# Substitutions in a minibinder against a glyoxalase-like protein

A tryptophan leading into a proline-rich loop marks the binding site on the target, a glyoxalase-like domain-containing protein from Actinomycetes. Nearby lie a phenylalanine, a cluster of aspartates and a second loop bearing an isoleucine. The binder is a helical miniprotein of 80 residues. All structures and effects on binding described here come from computational prediction, not measurement.

Target sequence: MAHIGSVVLKVADARRAAEFWTRTLDYELVNGPIGDESPVLAPKDGNGPTITLDEDDRTHLDLHVTGEAALRAEVERLIGLGAVRVPWTYPPGAGFVVLADTEGNAFCVVDTGQN

Starting binder sequence: MTDLEKFIALAKWLIKNADNEPPNMRQDIVRFTRKAMENAGPERKEKIRKAGKGMLSIRHDPAGMETVKKFLEEMEKELQ

Each variant is built on, and compared with, the best design so far, called the template. Substitutions are always in the binder, and residues of the target are marked as such.

## Helix 2 and the aspartate cluster

The p.Asn24Arg/p.Gln27Arg variant should bind about as well as the template, which is retained. Asn24, in the loop before helix 2, hydrogen-bonds to target Asp57 and Asp62, while Gln27 only grazes the surface. Both arginines form salt bridges with these aspartates, and Arg27 adds another with target Asp54. The cost of desolvating the charges may cancel the benefit of pairing them.

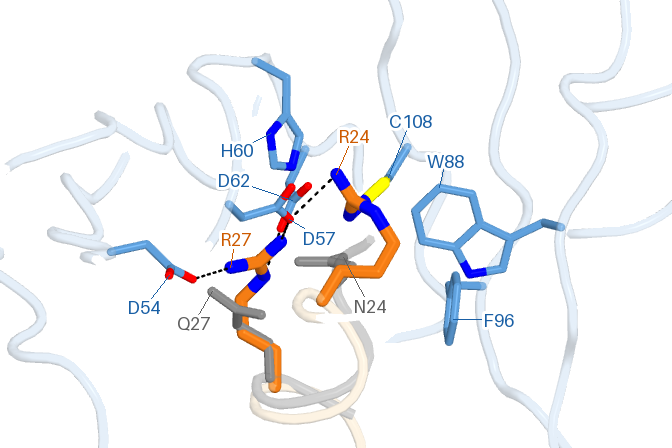
Substitutions p.Asn24Arg/p.Gln27Arg (old side chains gray, new ones orange) beside target Asp54, Asp57, His60 and Asp62 (blue). Here and below, any dashes link polar atoms that lie close in one sampled model; some don't hold up in repeat predictions, and the text doesn't count them.

Variant p.Gln27Gly/p.Phe32Asp gives a predicted gain in affinity and becomes the template. Neither helix 2 position makes much contact before or after, but the binder shifts: its Arg26 forms a salt bridge with target Asp36 in place of its Lys53, and its Asp28 meets target Ala94. Smaller side chains may let the helix settle differently, though neither substitution can be credited alone.

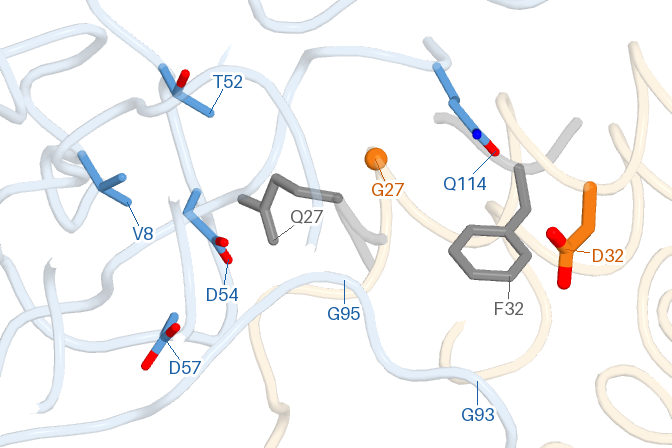
Substitutions p.Gln27Gly/p.Phe32Asp with target Thr52, Asp54, Gly93 and Gly95.

## Helix 3 and the isoleucine loop

Modeling p.Asp32Leu/p.Leu56His suggests impaired binding, and the template stands. Position 32 has no stable contact either way. In helix 3, Leu56 rests on target Ile34 and Asp36, whereas His56 rests on target Ile34 and Glu37. The binder shifts again and loses its recent Arg26 and Asp28 contacts, which may explain the decline.

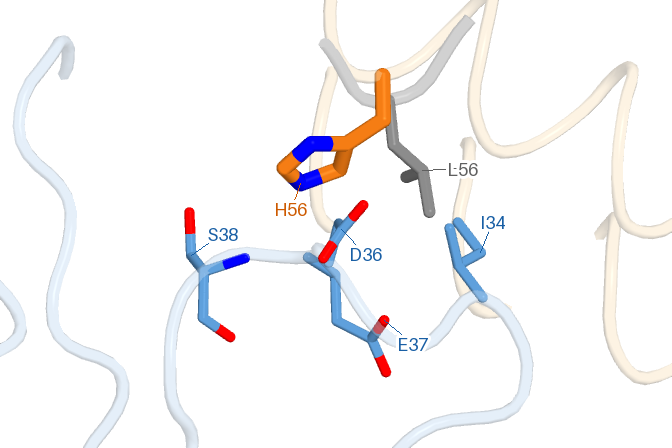
Substitution p.Leu56His with target Ile34, Asp36, Glu37 and Ser38.

For p.Asn24Gly/p.Gly52Val, predicted binding is far weaker than that of the template. Position 24 trades a hydrogen bond to target Asp62 for a backbone bond to target Asp57. Val52 presses on target Ile34, which the glycine only brushes, and binder Arg49 and Lys53 lose their bonds to that loop's backbone. The branched side chain may crowd helix 3 against the loop.

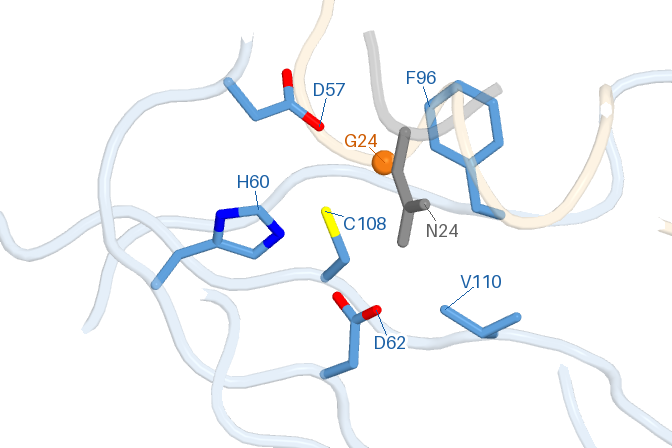
Substitution p.Asn24Gly with target Asp57, His60, Asp62 and Phe96.

One would expect p.Gly27Gln/p.Leu56His to bind more weakly than the template, so it is set aside. The restored glutamine reaches target Val110, but His56 gives up the leucine's packing on target Ile34 and Asp36. Binder Arg49 and Lys53 also release the loop's backbone, suggesting a looser hold by helix 3.

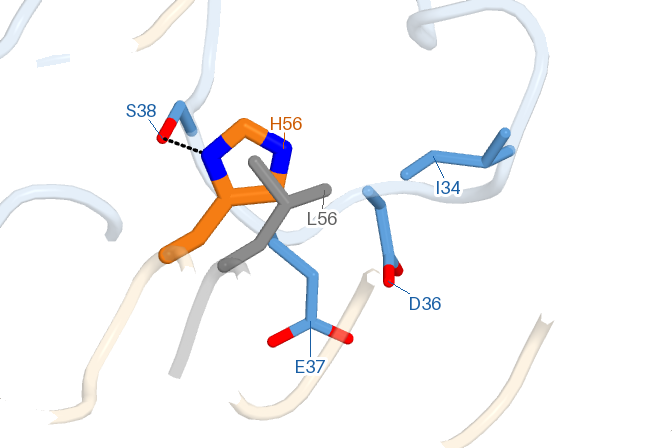
Substitution p.Leu56His with target Ile34, Asp36, Glu37 and Ser38.

## The binder's first loop and the aromatic patch

The p.Glu21Ser/p.Asn24Gly variant should bind more tightly, and it becomes the template. Ser21 gives up the glutamate's salt bridge with target Arg58, and Gly24 again exchanges the bond to target Asp62 for a backbone bond to target Asp57. Binder Pro22 and Pro23 gain packing on target Tyr90 and Arg58, respectively, so the trimmed loop seems to fit more closely. Since Gly24 is accommodated here, Val52 is the likelier cause of the earlier loss.

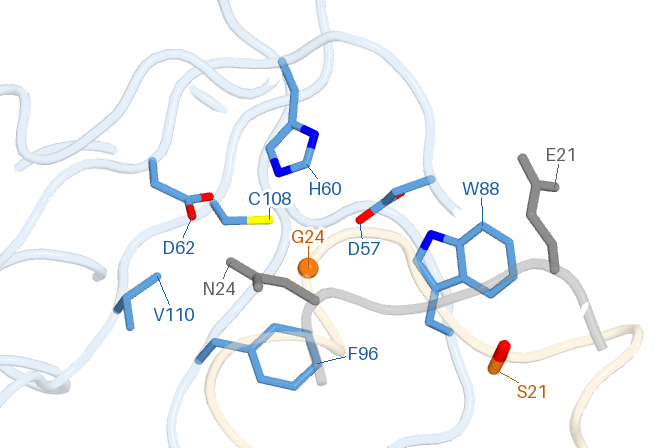
Substitutions p.Glu21Ser/p.Asn24Gly with target Asp57, Asp62, Trp88 and Phe96.

Variant p.Trp13Tyr/p.Pro22Trp brings a large predicted loss of affinity. In helix 1, Tyr13 keeps the tryptophan's packing along target Thr89 to Pro92, with its hydrogen bond moving from the backbone of target Tyr90 to that of Thr89. Pro22 nestles among target Trp88, Tyr90 and Phe96, whereas Trp22 hardly engages the surface, and the Gly24 backbone bond disappears. This aromatic patch probably suits a compact, rigid ring.

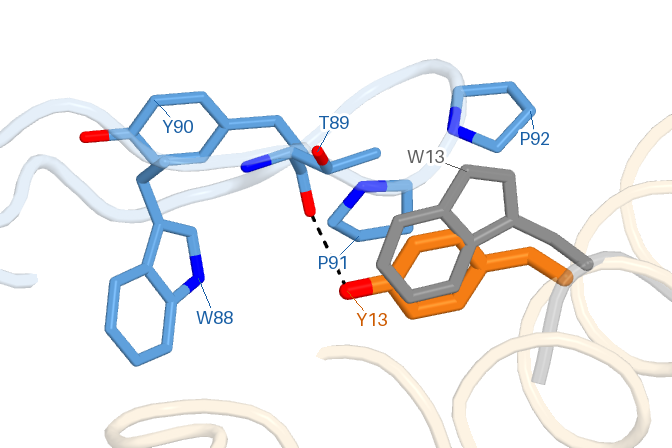
Substitution p.Trp13Tyr with target Trp88, Thr89, Tyr90, Pro91 and Pro92.

When p.Gly24Glu/p.Arg34Asp is modeled, binding appears severely impaired. Glu24 puts a carboxylate beside target Asp57, where glycine offers a backbone hydrogen bond, and binder Pro23 loses contact with target Arg58 and Val98. Position 34 touches target Pro33 either way. Repulsion is a plausible cause, as both substitutions make the binder more negative against an acidic surface.

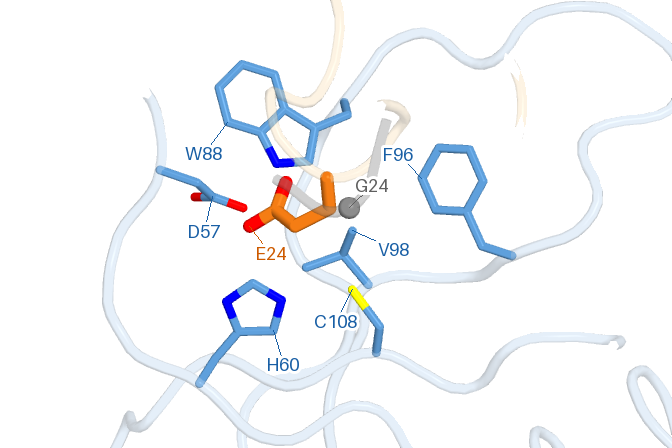
Substitution p.Gly24Glu with target Asp57, Phe96, Val98 and Cys108.

## The packing faces of helices 2 and 3

Computed binding for p.Met25Leu/p.Leu56Pro is far weaker than for the template. Met25 normally lies on target Pro91 and Phe96, and Leu56 has only glancing contacts. The variant has no reliable bound structure, so its contacts cannot be read. Proline lacks an amide hydrogen and may disrupt helix 3.

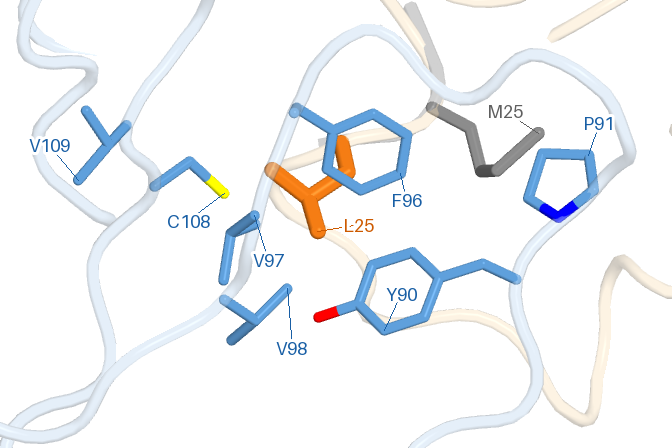
Substitution p.Met25Leu, with the variant superposed on the template's pose, beside target Tyr90, Pro91 and Phe96.

One would expect p.Met37Lys/p.Arg49Lys to bind about as tightly as the template, which stays in place. Both original side chains lie against target Ile34. Lys37 instead hydrogen-bonds to the backbone of target Pro33, and Lys49 only skims the isoleucine. The new polar contact may offset the lost packing.

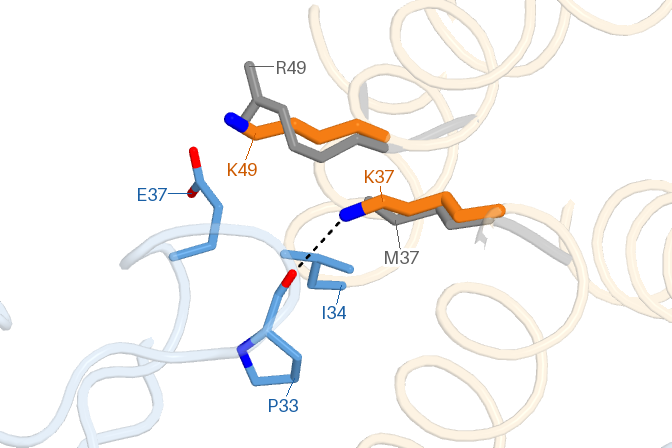
Substitutions p.Met37Lys/p.Arg49Lys with target Pro33, Ile34 and Glu37.

The p.Lys53Leu/p.Leu56His variant should bind much less tightly than the template. Lys53 lies against target Glu37, and leucine removes its positive charge from beside this acidic loop. That may matter, but no dependable pose emerges to show what either new residue does.

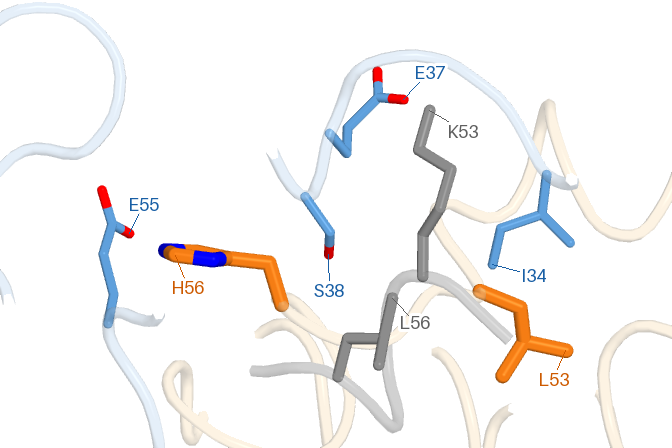
Substitutions p.Lys53Leu/p.Leu56His, with the variant superposed on the template's pose, beside target Ile34, Glu37 and Ser38.

## Polar contacts around the site

Variant p.Ser21Leu/p.Asp28Ala leaves predicted affinity about level and is not carried forward. Position 21 only brushes target Trp88 with either side chain. Ala28 stays on target Phe96 but loses the aspartate's hydrogen bond to the backbone of target Gly95. New contacts from helix 1 to target Pro92 and Gly93 may compensate.

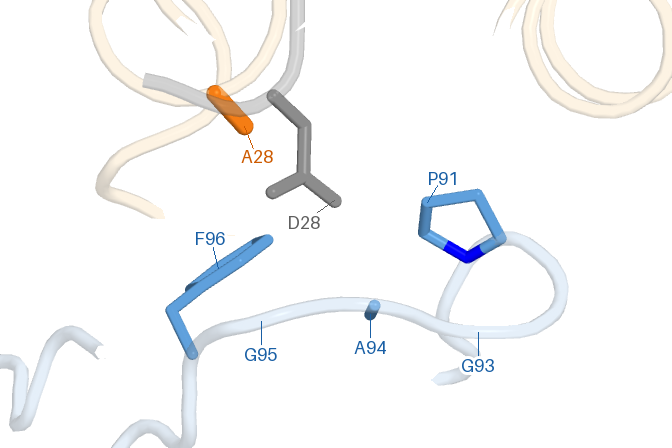
Substitution p.Asp28Ala with target Ala94, Gly95 and Phe96.

In the model, p.Arg26Lys/p.Lys35Asn greatly impairs binding. Arg26 bonds to the backbone of target Ser38 and rests on target Thr52. Lys26 still bonds to the serine and gains salt bridges with target Asp54 and Asp56, while position 35 remains peripheral. The local contacts do not explain the loss, though binder Pro22 and Pro23 forfeit some of their packing.

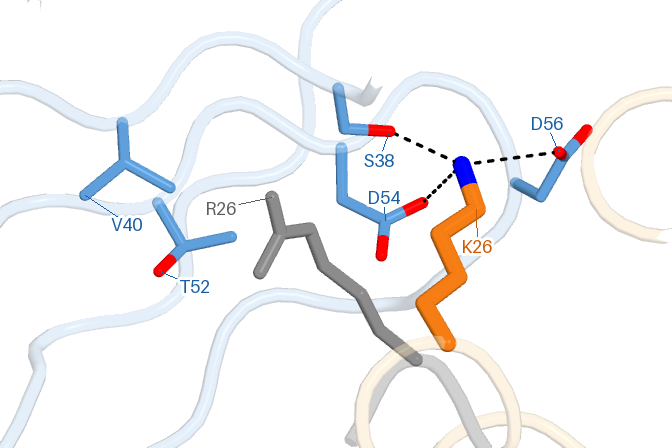
Substitution p.Arg26Lys with target Ser38, Thr52, Asp54 and Asp56.

For p.Arg31Lys/p.Arg59Leu, predicted binding is weaker than that of the template. Position 31 moves its hydrogen bond from the backbone of target Gly93 to that of target Asp111. Arg59, in the loop after helix 3, forms salt bridges with target Asp56 and Asp57 and hydrogen bonds to the former. Leu59 keeps none of these, which is the more evident deficit.

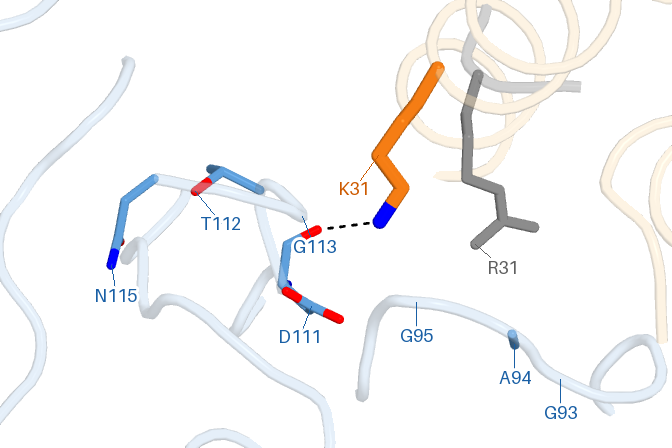
Substitution p.Arg31Lys with target Gly93, Asp111 and Gly113.

## Helices 2 and 3 along the acidic edge

One would expect p.Asp32Leu/p.Leu56His to bind more tightly than the present template, and it takes over that role. Leu32, like the aspartate, has no lasting target contact. His56 packs on target Glu37 and Ser38, improving on the leucine's light touch, and binder Arg26 gains a salt bridge with target Asp54. The same pair is unfavorable before p.Glu21Ser/p.Asn24Gly is introduced, so its value seems to depend on how that loop seats the binder.

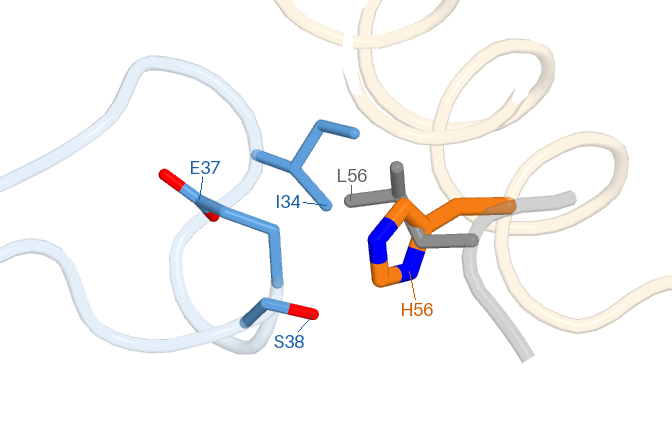
Substitution p.Leu56His with target Ile34, Glu37 and Ser38.

The p.Met25Leu/p.Arg31Gln variant should bind less tightly than the new template. Leu25 keeps the methionine's contacts with target Pro91 and Phe96. Gln31 replaces the arginine's packing on target Val110 with a hydrogen bond to the backbone of target Asp111. Lost charge or a poorer fit of the branched leucine could be responsible, and the contacts do not settle which.

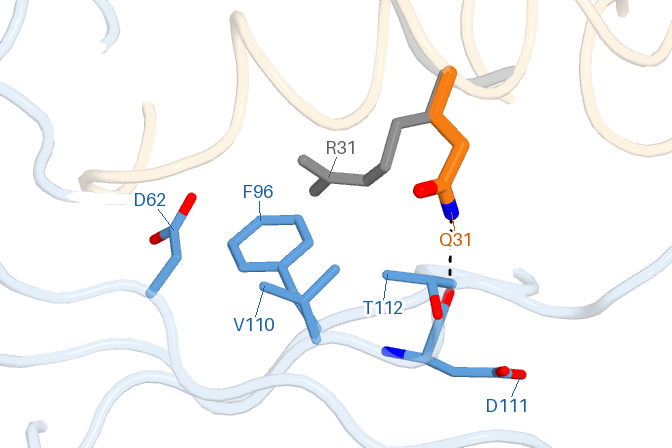
Substitution p.Arg31Gln with target Phe96, Val110 and Asp111.

Variant p.Asn17Asp/p.Arg26Phe shows a steep predicted fall in affinity. Asp17, in helix 1, loses a marginal contact with target Thr89. Phe26 lies against target Asp56 and Asp57 but cannot reproduce the arginine's salt bridge with target Asp54 or its bond to target Ser38. A nonpolar ring is probably a poor partner for these carboxylates.

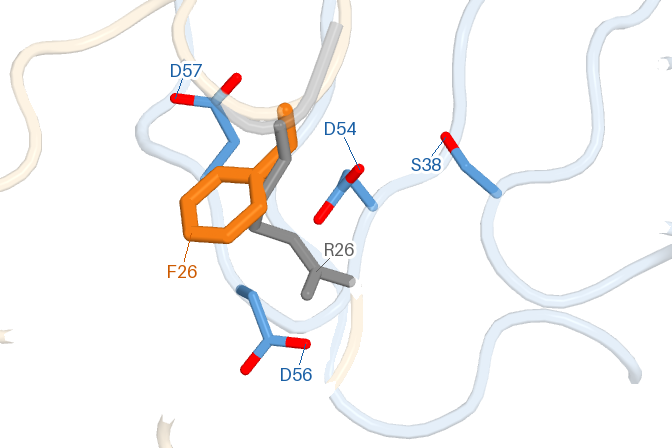
Substitution p.Arg26Phe with target Ser38, Asp54, Asp56 and Asp57.

Modeling p.Arg34Phe/p.Lys53Phe indicates severely impaired binding. In the template, Arg34 rests on target Pro33, and Lys53 lies along target Ile34 while pairing with target Asp36. The variant yields no trustworthy complex, but removing two positive charges beside an acidic loop is a plausible cause.

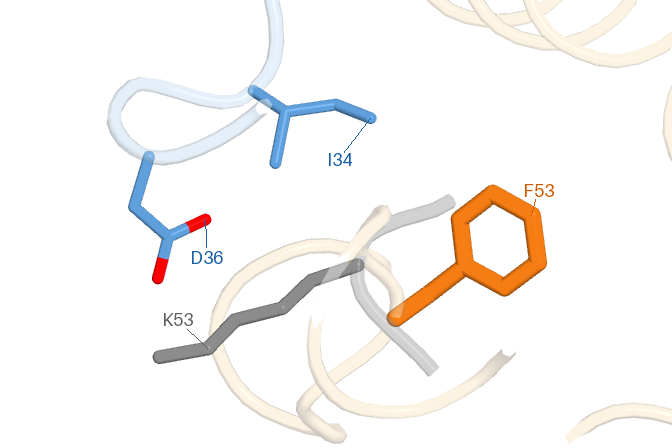
Substitution p.Lys53Phe, with the variant superposed on the template's pose, beside target Ile34 and Asp36.

## The resulting interface

The best design overall carries p.Glu21Ser/p.Asn24Gly/p.Gln27Gly/p.Phe32Leu/p.Leu56His relative to the start. It is predicted to bind far better than the starting binder, with a confidently modeled interface.

Final binder sequence: MTDLEKFIALAKWLIKNADNSPPGMRGDIVRLTRKAMENAGPERKEKIRKAGKGMHSIRHDPAGMETVKKFLEEMEKELQ

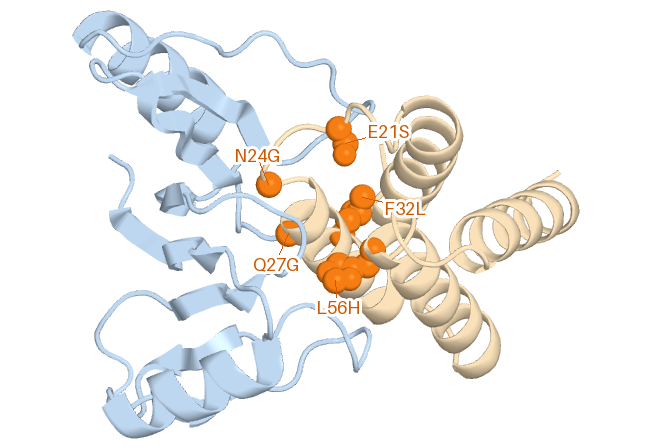
The final complex, with the target pale blue, the binder pale orange and side chains that differ from the start shown as orange spheres.

The predictions favor close nonpolar packing on target Trp88, Tyr90, Pro91 and Phe96, supplied by binder Trp13, Pro22, Pro23 and Met25. Small residues at binder positions 21, 24 and 27 accompany the gains, with the Gly24 backbone bonding to target Asp57. Along the acidic edge they favor keeping binder Arg26 at target Asp54, Lys53 at target Asp36 and Arg59 at target Asp56, with Arg31 on target Val110. His56 suits target Glu37 and Ser38, but is favored only together with Leu32 and the trimmed loop.

Because substitutions come in pairs, the cautions for individual positions are inferences. The predictions argue against an acid at binder position 24, bulk at 22 or 52, proline within helix 3, and nonpolar replacements for the basic residues at 26, 53 and 59. Extra salt bridges alone bring no predicted gain, and they appear most useful when the packing on the aromatic patch is preserved.